Student: A phenylalanine sits among acidic residues on one helix of this target, a PA2169 family four-helix-bundle protein from Chryseosolibacter. How does our minibinder meet it?
Target: MKPDNELIGILNDLIRINHDRTEGYQKAVEELKPTDIDLRTMFTNAASASVQYANDLAAEVRNLGGDPSSDSTQSGKIYRVWMDIRSGVSARDRKSILSLCEFGEDAALRVYRLSLEDEVPMPRDVRELIEEQKHSIQAMHDTVKRHRDMQETVKP
Starting binder: SLRRLKIEIVMTLFPVRVAKHNVIQYLKANGGKDDPPARALLRALRRANRFLARLLAYLSGNGGSADDYDDYAYDDDDDFDADDDD

Predicted starting complex, target first:
């Protein structure tokens, strides 16, 4: 029993979430001031990490005989529309951008948790890959939250 | 499947939380000027957020446990204009 369509489905859900995460962090960099070097670096590294996570998951999908997803989630496409609609609103501050990134990390972590909680049989090396990626995303989530909590509220 | 339904709820909840945050920032940035349509939108987004979060918790079998409500912590950041919440 080598191919597992349910496991391929789980891995493709995680690939799509990482495509969303890459796009989300790239958008966050575009909204930061050029002088926000610390956050621009941190977010660029997070986007690059998600590209690598998607590639590693795609390798496992191919090992199972499946076709890796090249798409983002349907909700990710809606996310881009929501961000575009707001392009005419006042400039965003560091705390606001960090809050939106934390929301994205919460969503990604929950999808990882749901994937690991599934009853589908999973080879140990695949489970360890997913757990390692989740642990890394959790670390970034906690870092984003700490930076957000250290920011002052924007004042006129 | 149940996993897929939960994922769809998570991926719907995310843009609702984003929109809620952005409306709050808009209202703060406009000097507190009365804006009934924006305040009505904020109330609707708060209701949608709570409904989706409760639905996700129900489907997860946690019965609204605090662990599943960690995403609701941002609803606590709704301290802005909290008396307008229904």
């Amino acid at each position: 029993m080598k191919p597992d369509n349910e496991l391929i489905g789980i891995l493709n859900d995680l690939i799509r979430i990482n495509h969303d995460r890459t796009e989300g962090y790239q958008k966050a960099v575009e909204e930061l001031k050029p002088t926000d070097i610390d956050l621009r670096t941190m977010f660029t590294n997070a986007a690059s990490a998600s590209v690598q996570y998607a590639n590693d998951l795609a390798a496992e999908v191919r090992n199972l005989g499946g076709d890796p997803s090249s798409d983002s989630t349907q909700s990710g496409k809606i996310y881009r529309v929501w961000m575009d609609i707001r392009s005419g609103v006042s400039a965003r501050d560091r705390k606001s951008i960090l809050s939106l990134c934390e929301f994205g990390e919460d969503a990604a972590l929950r999808v990882y948790r749901l994937s690991l909680e599934d009853e589908v049989p999973m080879p140990r090396d695949v489970r360890e890959l997913i757990e390692e990626q989740k642990h890394s995303i959790q670390a970034m989530h906690d870092t984003v939250k700490r930076h957000r909590d250290m920011q002052e509220t924007v004042k006129p | 499947s149940l996993r897929r339904l939960k994922i769809e709820i998570v991926m719907t909840l995310f843009p609702v939380r984003v929109a809620k945050h952005n409306v709050i920032q808009y209202l703060k940035a406009n000097g507190g000027k009365d804006d009934p349509p924006a305040r009505a939108l904020l109330r609707a987004l708060r209701r949608a957020n709570r409904f989706l979060a409760r639905l996700l918790a129900y489907l997860s079998g946690n019965g609204g446990s605090a662990d599943d409500y960690d995403d609701y912590a941002y609803d606590d950041d709704d301290d802005f204009d909290a008396d307008d919440d229904d």

Tutor: All structures and changes in binding here are computed, not measured. That phenylalanine, target F103, touches F14, R17 and H21 on the binder's first helix. Each round makes substitutions in the parent, the best binder so far, and is compared with it.

Student: What do K6R, A19I and N22S do?

Tutor: Their predicted effect is negative. R6 and I19 still touch target L114 and W82, while position 22 trades a faint contact with target L100 for one with R86. Binder R4 loses its packing on target D13, but R17 gains a salt bridge to E102, so no cause stands out.

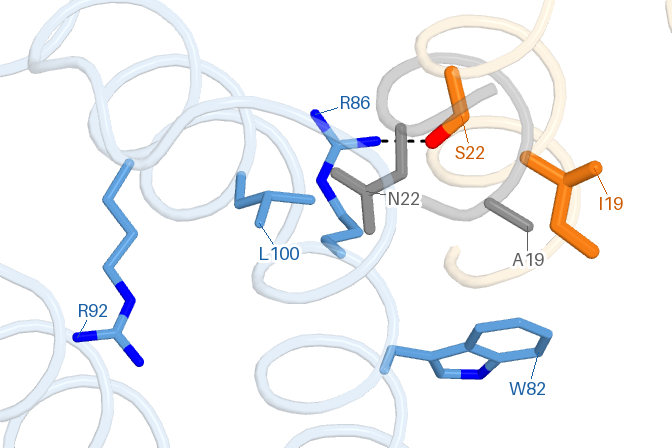
N22S and A19I near target W82, R86 and L100, with old side chains gray, new ones orange and target residues blue. In every panel, a dashed line is a polar contact in that particular model; the discussion ignores those that don't recur across predictions.

Student: And K6E, L56A and Y74F?

Tutor: The prediction is strongly negative, with no reliable binding pose. Parent K6 rests on target L114 and L56 on R110, while Y74 has no consistent partner. A new negative charge near an acidic surface could contribute.

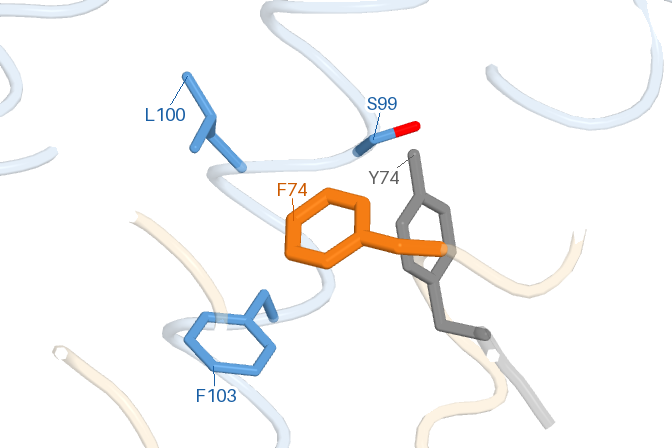
Y74F beside target S99, L100 and F103.

Student: What about A66S, D67A and D68F?

Tutor: The predicted effect is neutral, so the parent stays. Positions 66 and 67 remain off the interface. F68 gives up the salt bridge to target R113, which therefore seems dispensable.

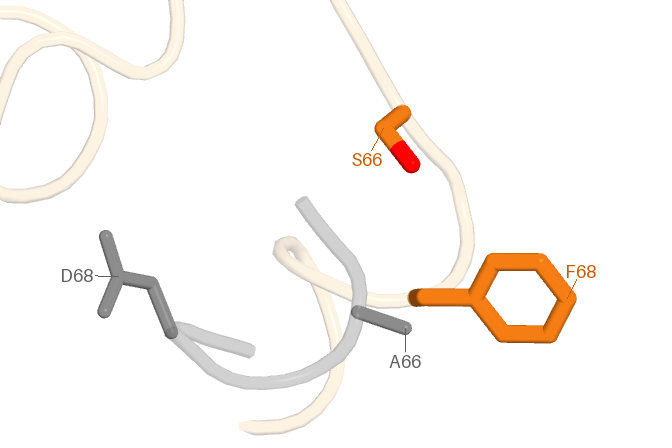
D68F and A66S, with the old binder laid onto the new pose and no target residue close enough to draw.

Student: K6L with V10A?

Tutor: A large negative effect is predicted. L6 keeps the contact with target L114. V10 nestles against target A107 and R110, whereas alanine only grazes R110, so lost hydrophobic bulk is the likelier cause.

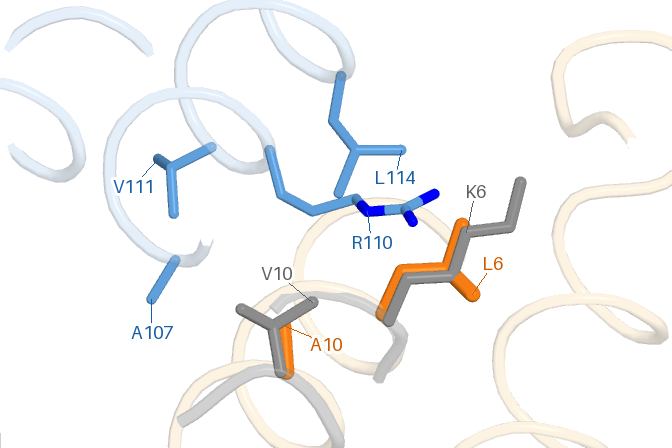
V10A and K6L by target A107, R110, V111 and L114.

Student: How do I7L, H21N and D71Y fare?

Tutor: Their predicted effect is sharply negative. H21 hydrogen-bonds to target S96 and lies against L100 and F103; the smaller asparagine retains only F103. L7 keeps target V111 but loses D13, and Y71 replaces a salt bridge to target R110 with packing on R110 and R113. The pose also moves, making blame hard to assign.

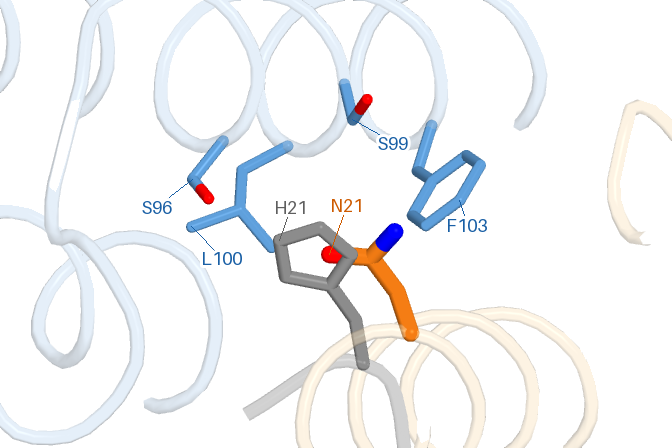
H21N beside target S96, L100 and F103.

Student: R17E and D68S?

Tutor: Strongly negative, by prediction. E17 still touches target F103, but the salt bridge to D106 disappears and the binder shifts. S68 loses target R113, a loss tolerated earlier, which points toward the charge reversal beside target E102 and D106.

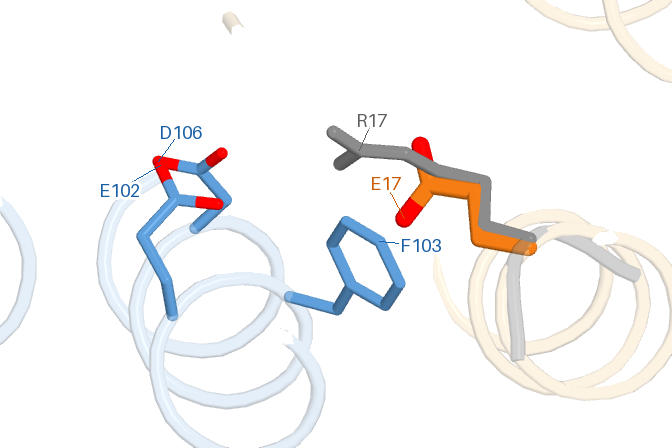
R17E near target E102, F103 and D106.

Student: What happens with R4Q and A48R?

Tutor: The predicted effect is negative. R4 forms a salt bridge with target D13, which neutral glutamine merely brushes. That probably outweighs any relief from repulsion by target R16. Position 48 has no lasting target contact either way.

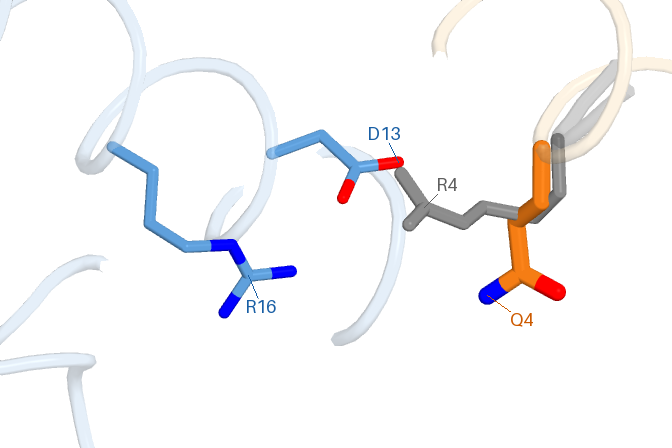
R4Q with target D13 and R16.

Student: Then R4F, K6G and L56V?

Tutor: Here the predicted effect is large and negative, and no dependable pose emerges. The altered positions meet target D13, L114 and R110 in the parent. Phenylalanine cannot form a salt bridge and glycine may loosen the helix, but these possibilities cannot be separated.

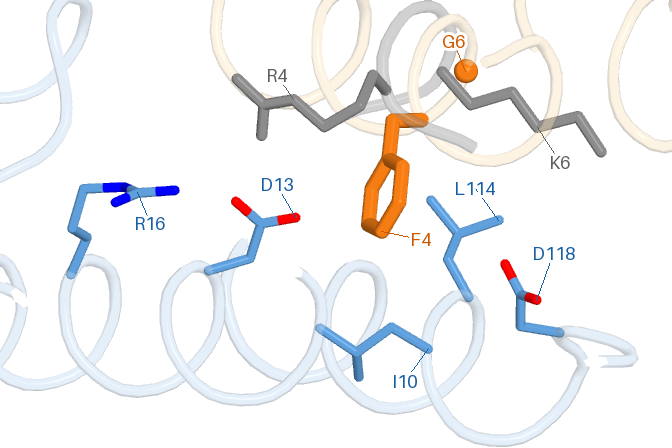
R4F and K6G, laid onto the parent's pose, near target D13, R16 and L114.

Student: M11Q, P15L and A66S?

Tutor: Predicted binding is essentially unchanged, and none is kept. Position 11 moves from target I17 to I78. P15 scarcely reaches target W82, whereas leucine settles against I78 and V81; S66 stays clear. A hydrophobic gain at 15 might offset a cost at 11.

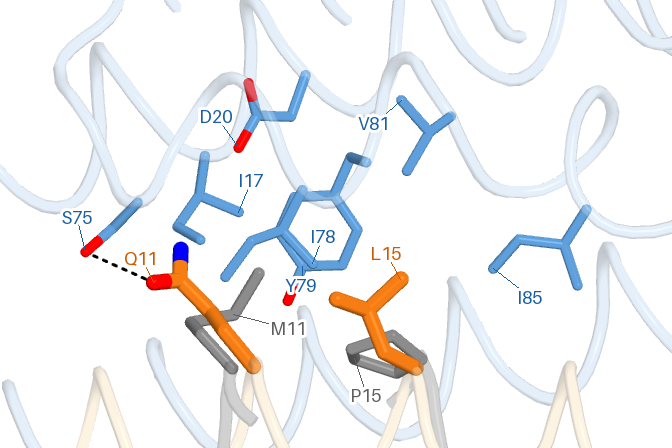
M11Q and P15L near target I17, I78 and V81.

Student: What about A19V and Y26R?

Tutor: Again the predicted effect is neutral, leaving the parent in place. Position 19 swaps target W82 for I85, another nonpolar partner, and R26 loses only tyrosine's glancing contact with target V89.

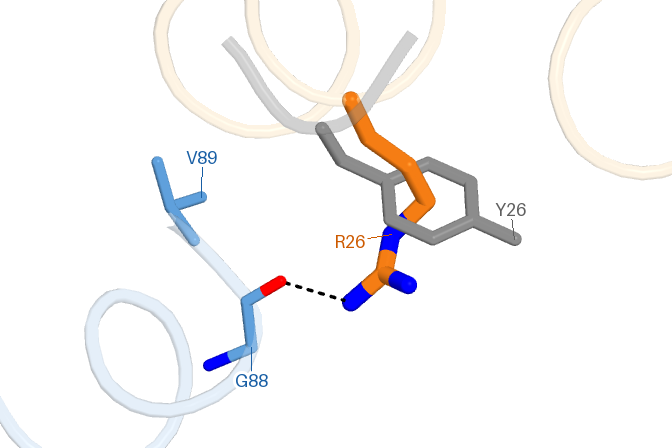
Y26R by target G88 and V89.

Student: V18A and N22F?

Tutor: These have a negative predicted effect. Position 18 leaves target L100 for W82, and bulky F22 reaches target R86 and V89. In the shifted pose, binder H21 loses target S96 and L100, hydrogen bond included. The new packing apparently fails to compensate.

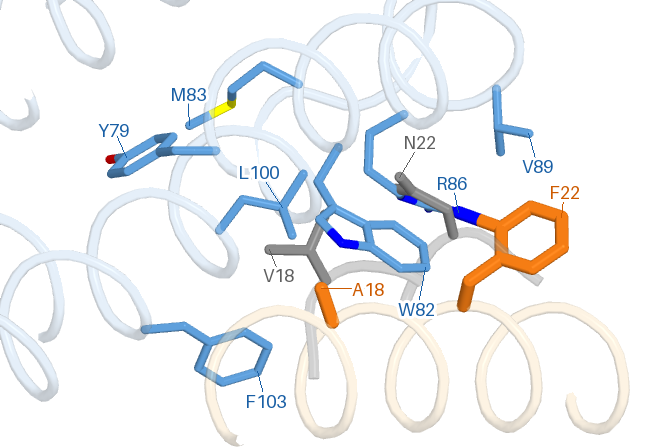
N22F and V18A among target W82, R86, V89 and L100.

Student: How about I7L and L56V?

Tutor: The prediction is negative. L7 keeps target D13 and V111, but the shorter V56 no longer reaches R110. Binder R4 and V10 also lose packing on target D13 and A107, respectively. Even conservative substitutions seem able to disturb this fit.

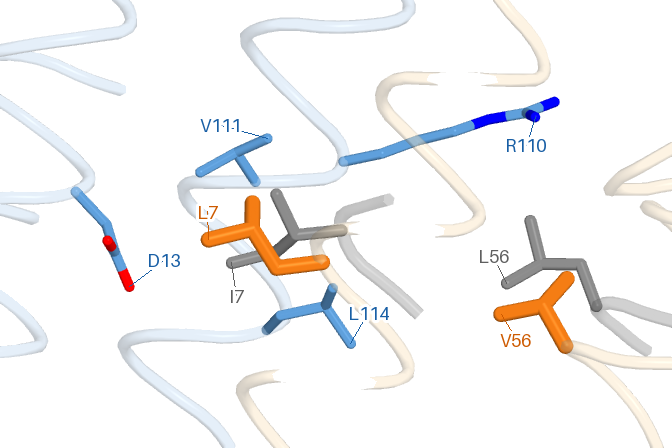
I7L and L56V near target D13, R110, V111 and L114.

Student: I7H, M11N and A19V?

Tutor: Their predicted effect is heavily negative, leaving no trustworthy pose. Parent I7 touches target D13 and V111, and M11 touches I17. A19V was tolerated earlier, so suspicion falls on making those neighbouring hydrophobic positions polar.

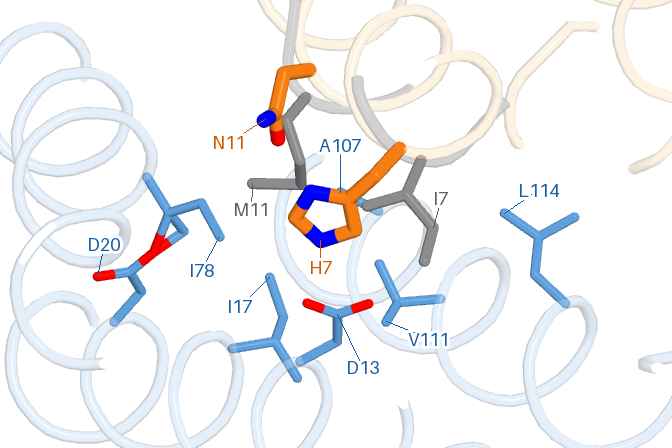
M11N and I7H near target D13, I17 and V111.

Student: P15I and F51R?

Tutor: The predicted effect is positive, and both enter the parent. Isoleucine packs against target I78, where proline only skimmed W82, and may make the helix more regular. Position 51 has no persistent target contact before or after. As the pose adjusts, binder F14 gains target A107 and R17 pairs with E102, while R3 loses packing on target D118 and D68 loses R113. Neither substitution can claim sole credit.

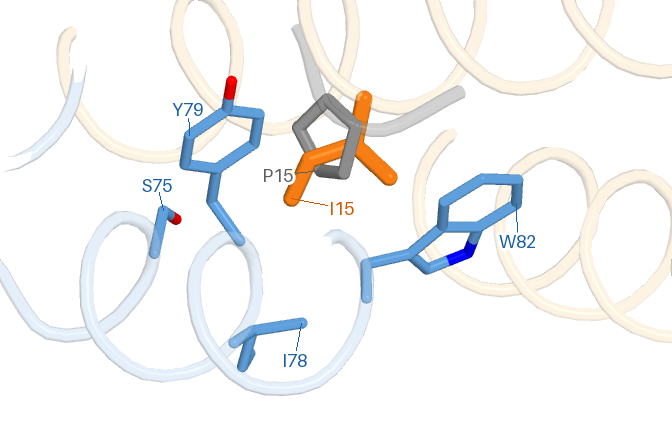
P15I beside target I78, Y79 and W82.

Student: What follows from I15P, P36E and F80Y?

Tutor: A negative predicted effect. Restoring proline removes the contact with target I78 and shifts the pose, while positions 36 and 80 remain off the interface. This supports a role for I15 without isolating it.

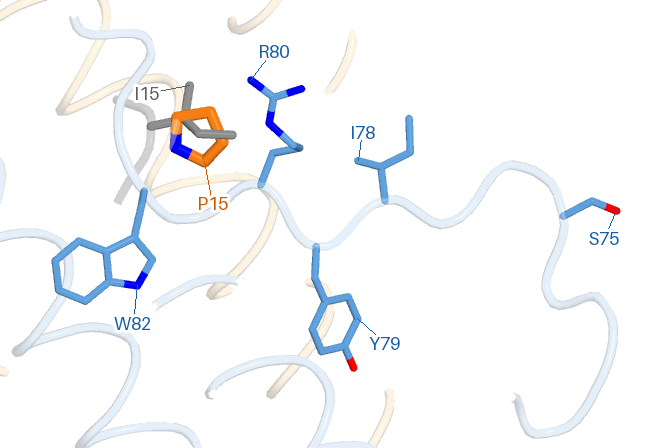
I15P near target I78, Y79 and W82.

Student: R3H and R17L?

Tutor: The predicted effect is negative here too. H3 keeps target I10 and adds L114 and S115, but loses the salt bridges to D13 and D118. L17 keeps target F103 without pairing with E102 or D106, and the pose moves. Packing alone seems a poor replacement for these charges.

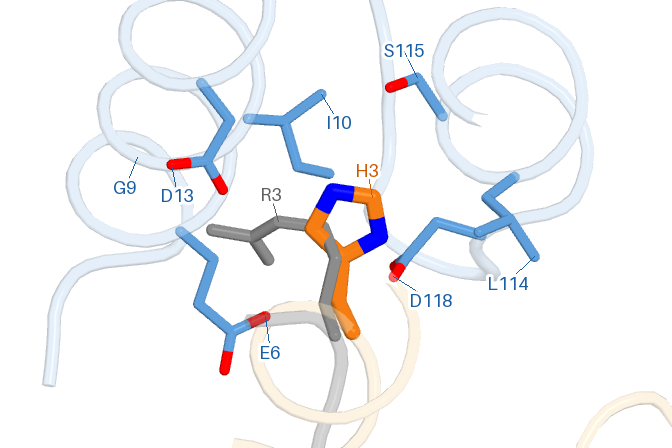
R3H among target I10, D13, L114 and D118.

Student: L13I, G64T and D76E?

Tutor: Their predicted effect is positive, and all become part of the parent. The pose shifts, but none of these positions holds a target contact before or after, so their contacts do not explain the gain.

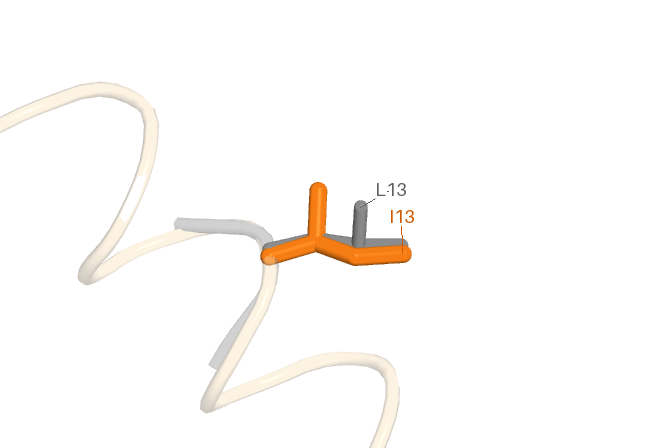
L13I, with no target residue near enough to draw.

Student: And L5A, A48L and N62F?

Tutor: The prediction turns negative, so the parent stands. These positions also stay off the interface. An effect on the binder's own fold is possible, but the contacts offer no explanation.

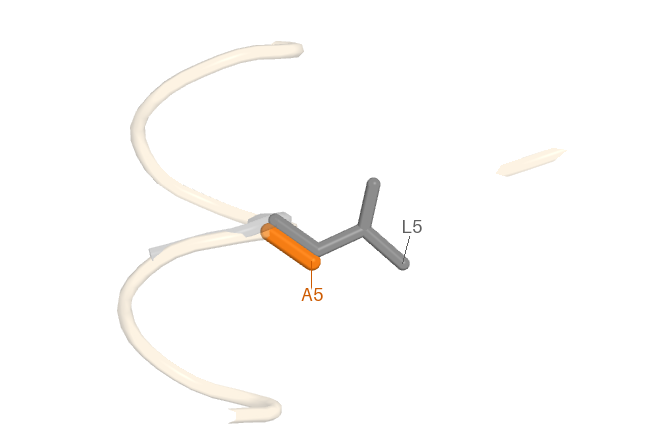
L5A, with no target residue within drawing range.

Student: Which design comes out best?

Tutor: The one carrying L13I, P15I, F51R, G64T and D76E, predicted to bind better than the start, with a confidently modelled interface: SLRRLKIEIVMTIFIVRVAKHNVIQYLKANGGKDDPPARALLRALRRANRRLARLLAYLSGNGTSADDYDDYAYDEDDDFDADDDD

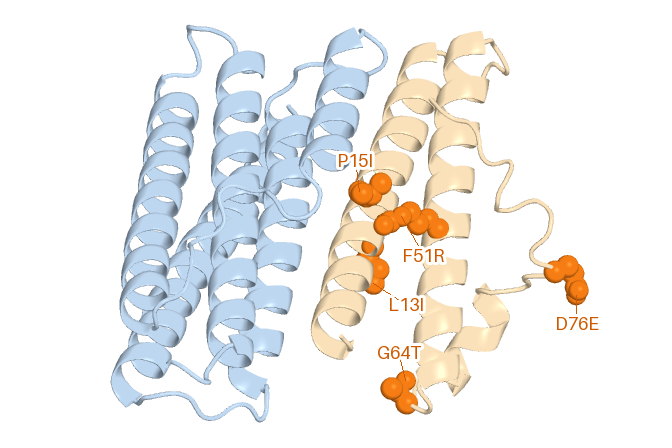
The final complex, with the target pale blue, the binder pale orange and side chains differing from the start as orange spheres.

Student: So what does this target want from a binder?

Tutor: The predictions favor a helix with a hydrophobic stripe flanked by positive charges. In the final model, binder I7 and V10 cover target V111, with V10 also on A107. M11 and F14 meet target I78, and F14, never substituted, also lies against F103. I15 now rests on target K77 and V81, and V18 on V81 and L100.

Arginines suit binder positions 3 and 4, facing target D13, with R3 also reaching E6 and D118. They suit 17 too, facing target E102 and D106. Histidine at 21 combines packing with a hydrogen bond to target S96.

Since substitutions come in groups, the cautions are inferences. The predictions argue against removing those charges, shrinking 10, 18 or 21, making 7 and 11 polar together, or putting proline at 15. The binder's salt bridge from 68 appears optional.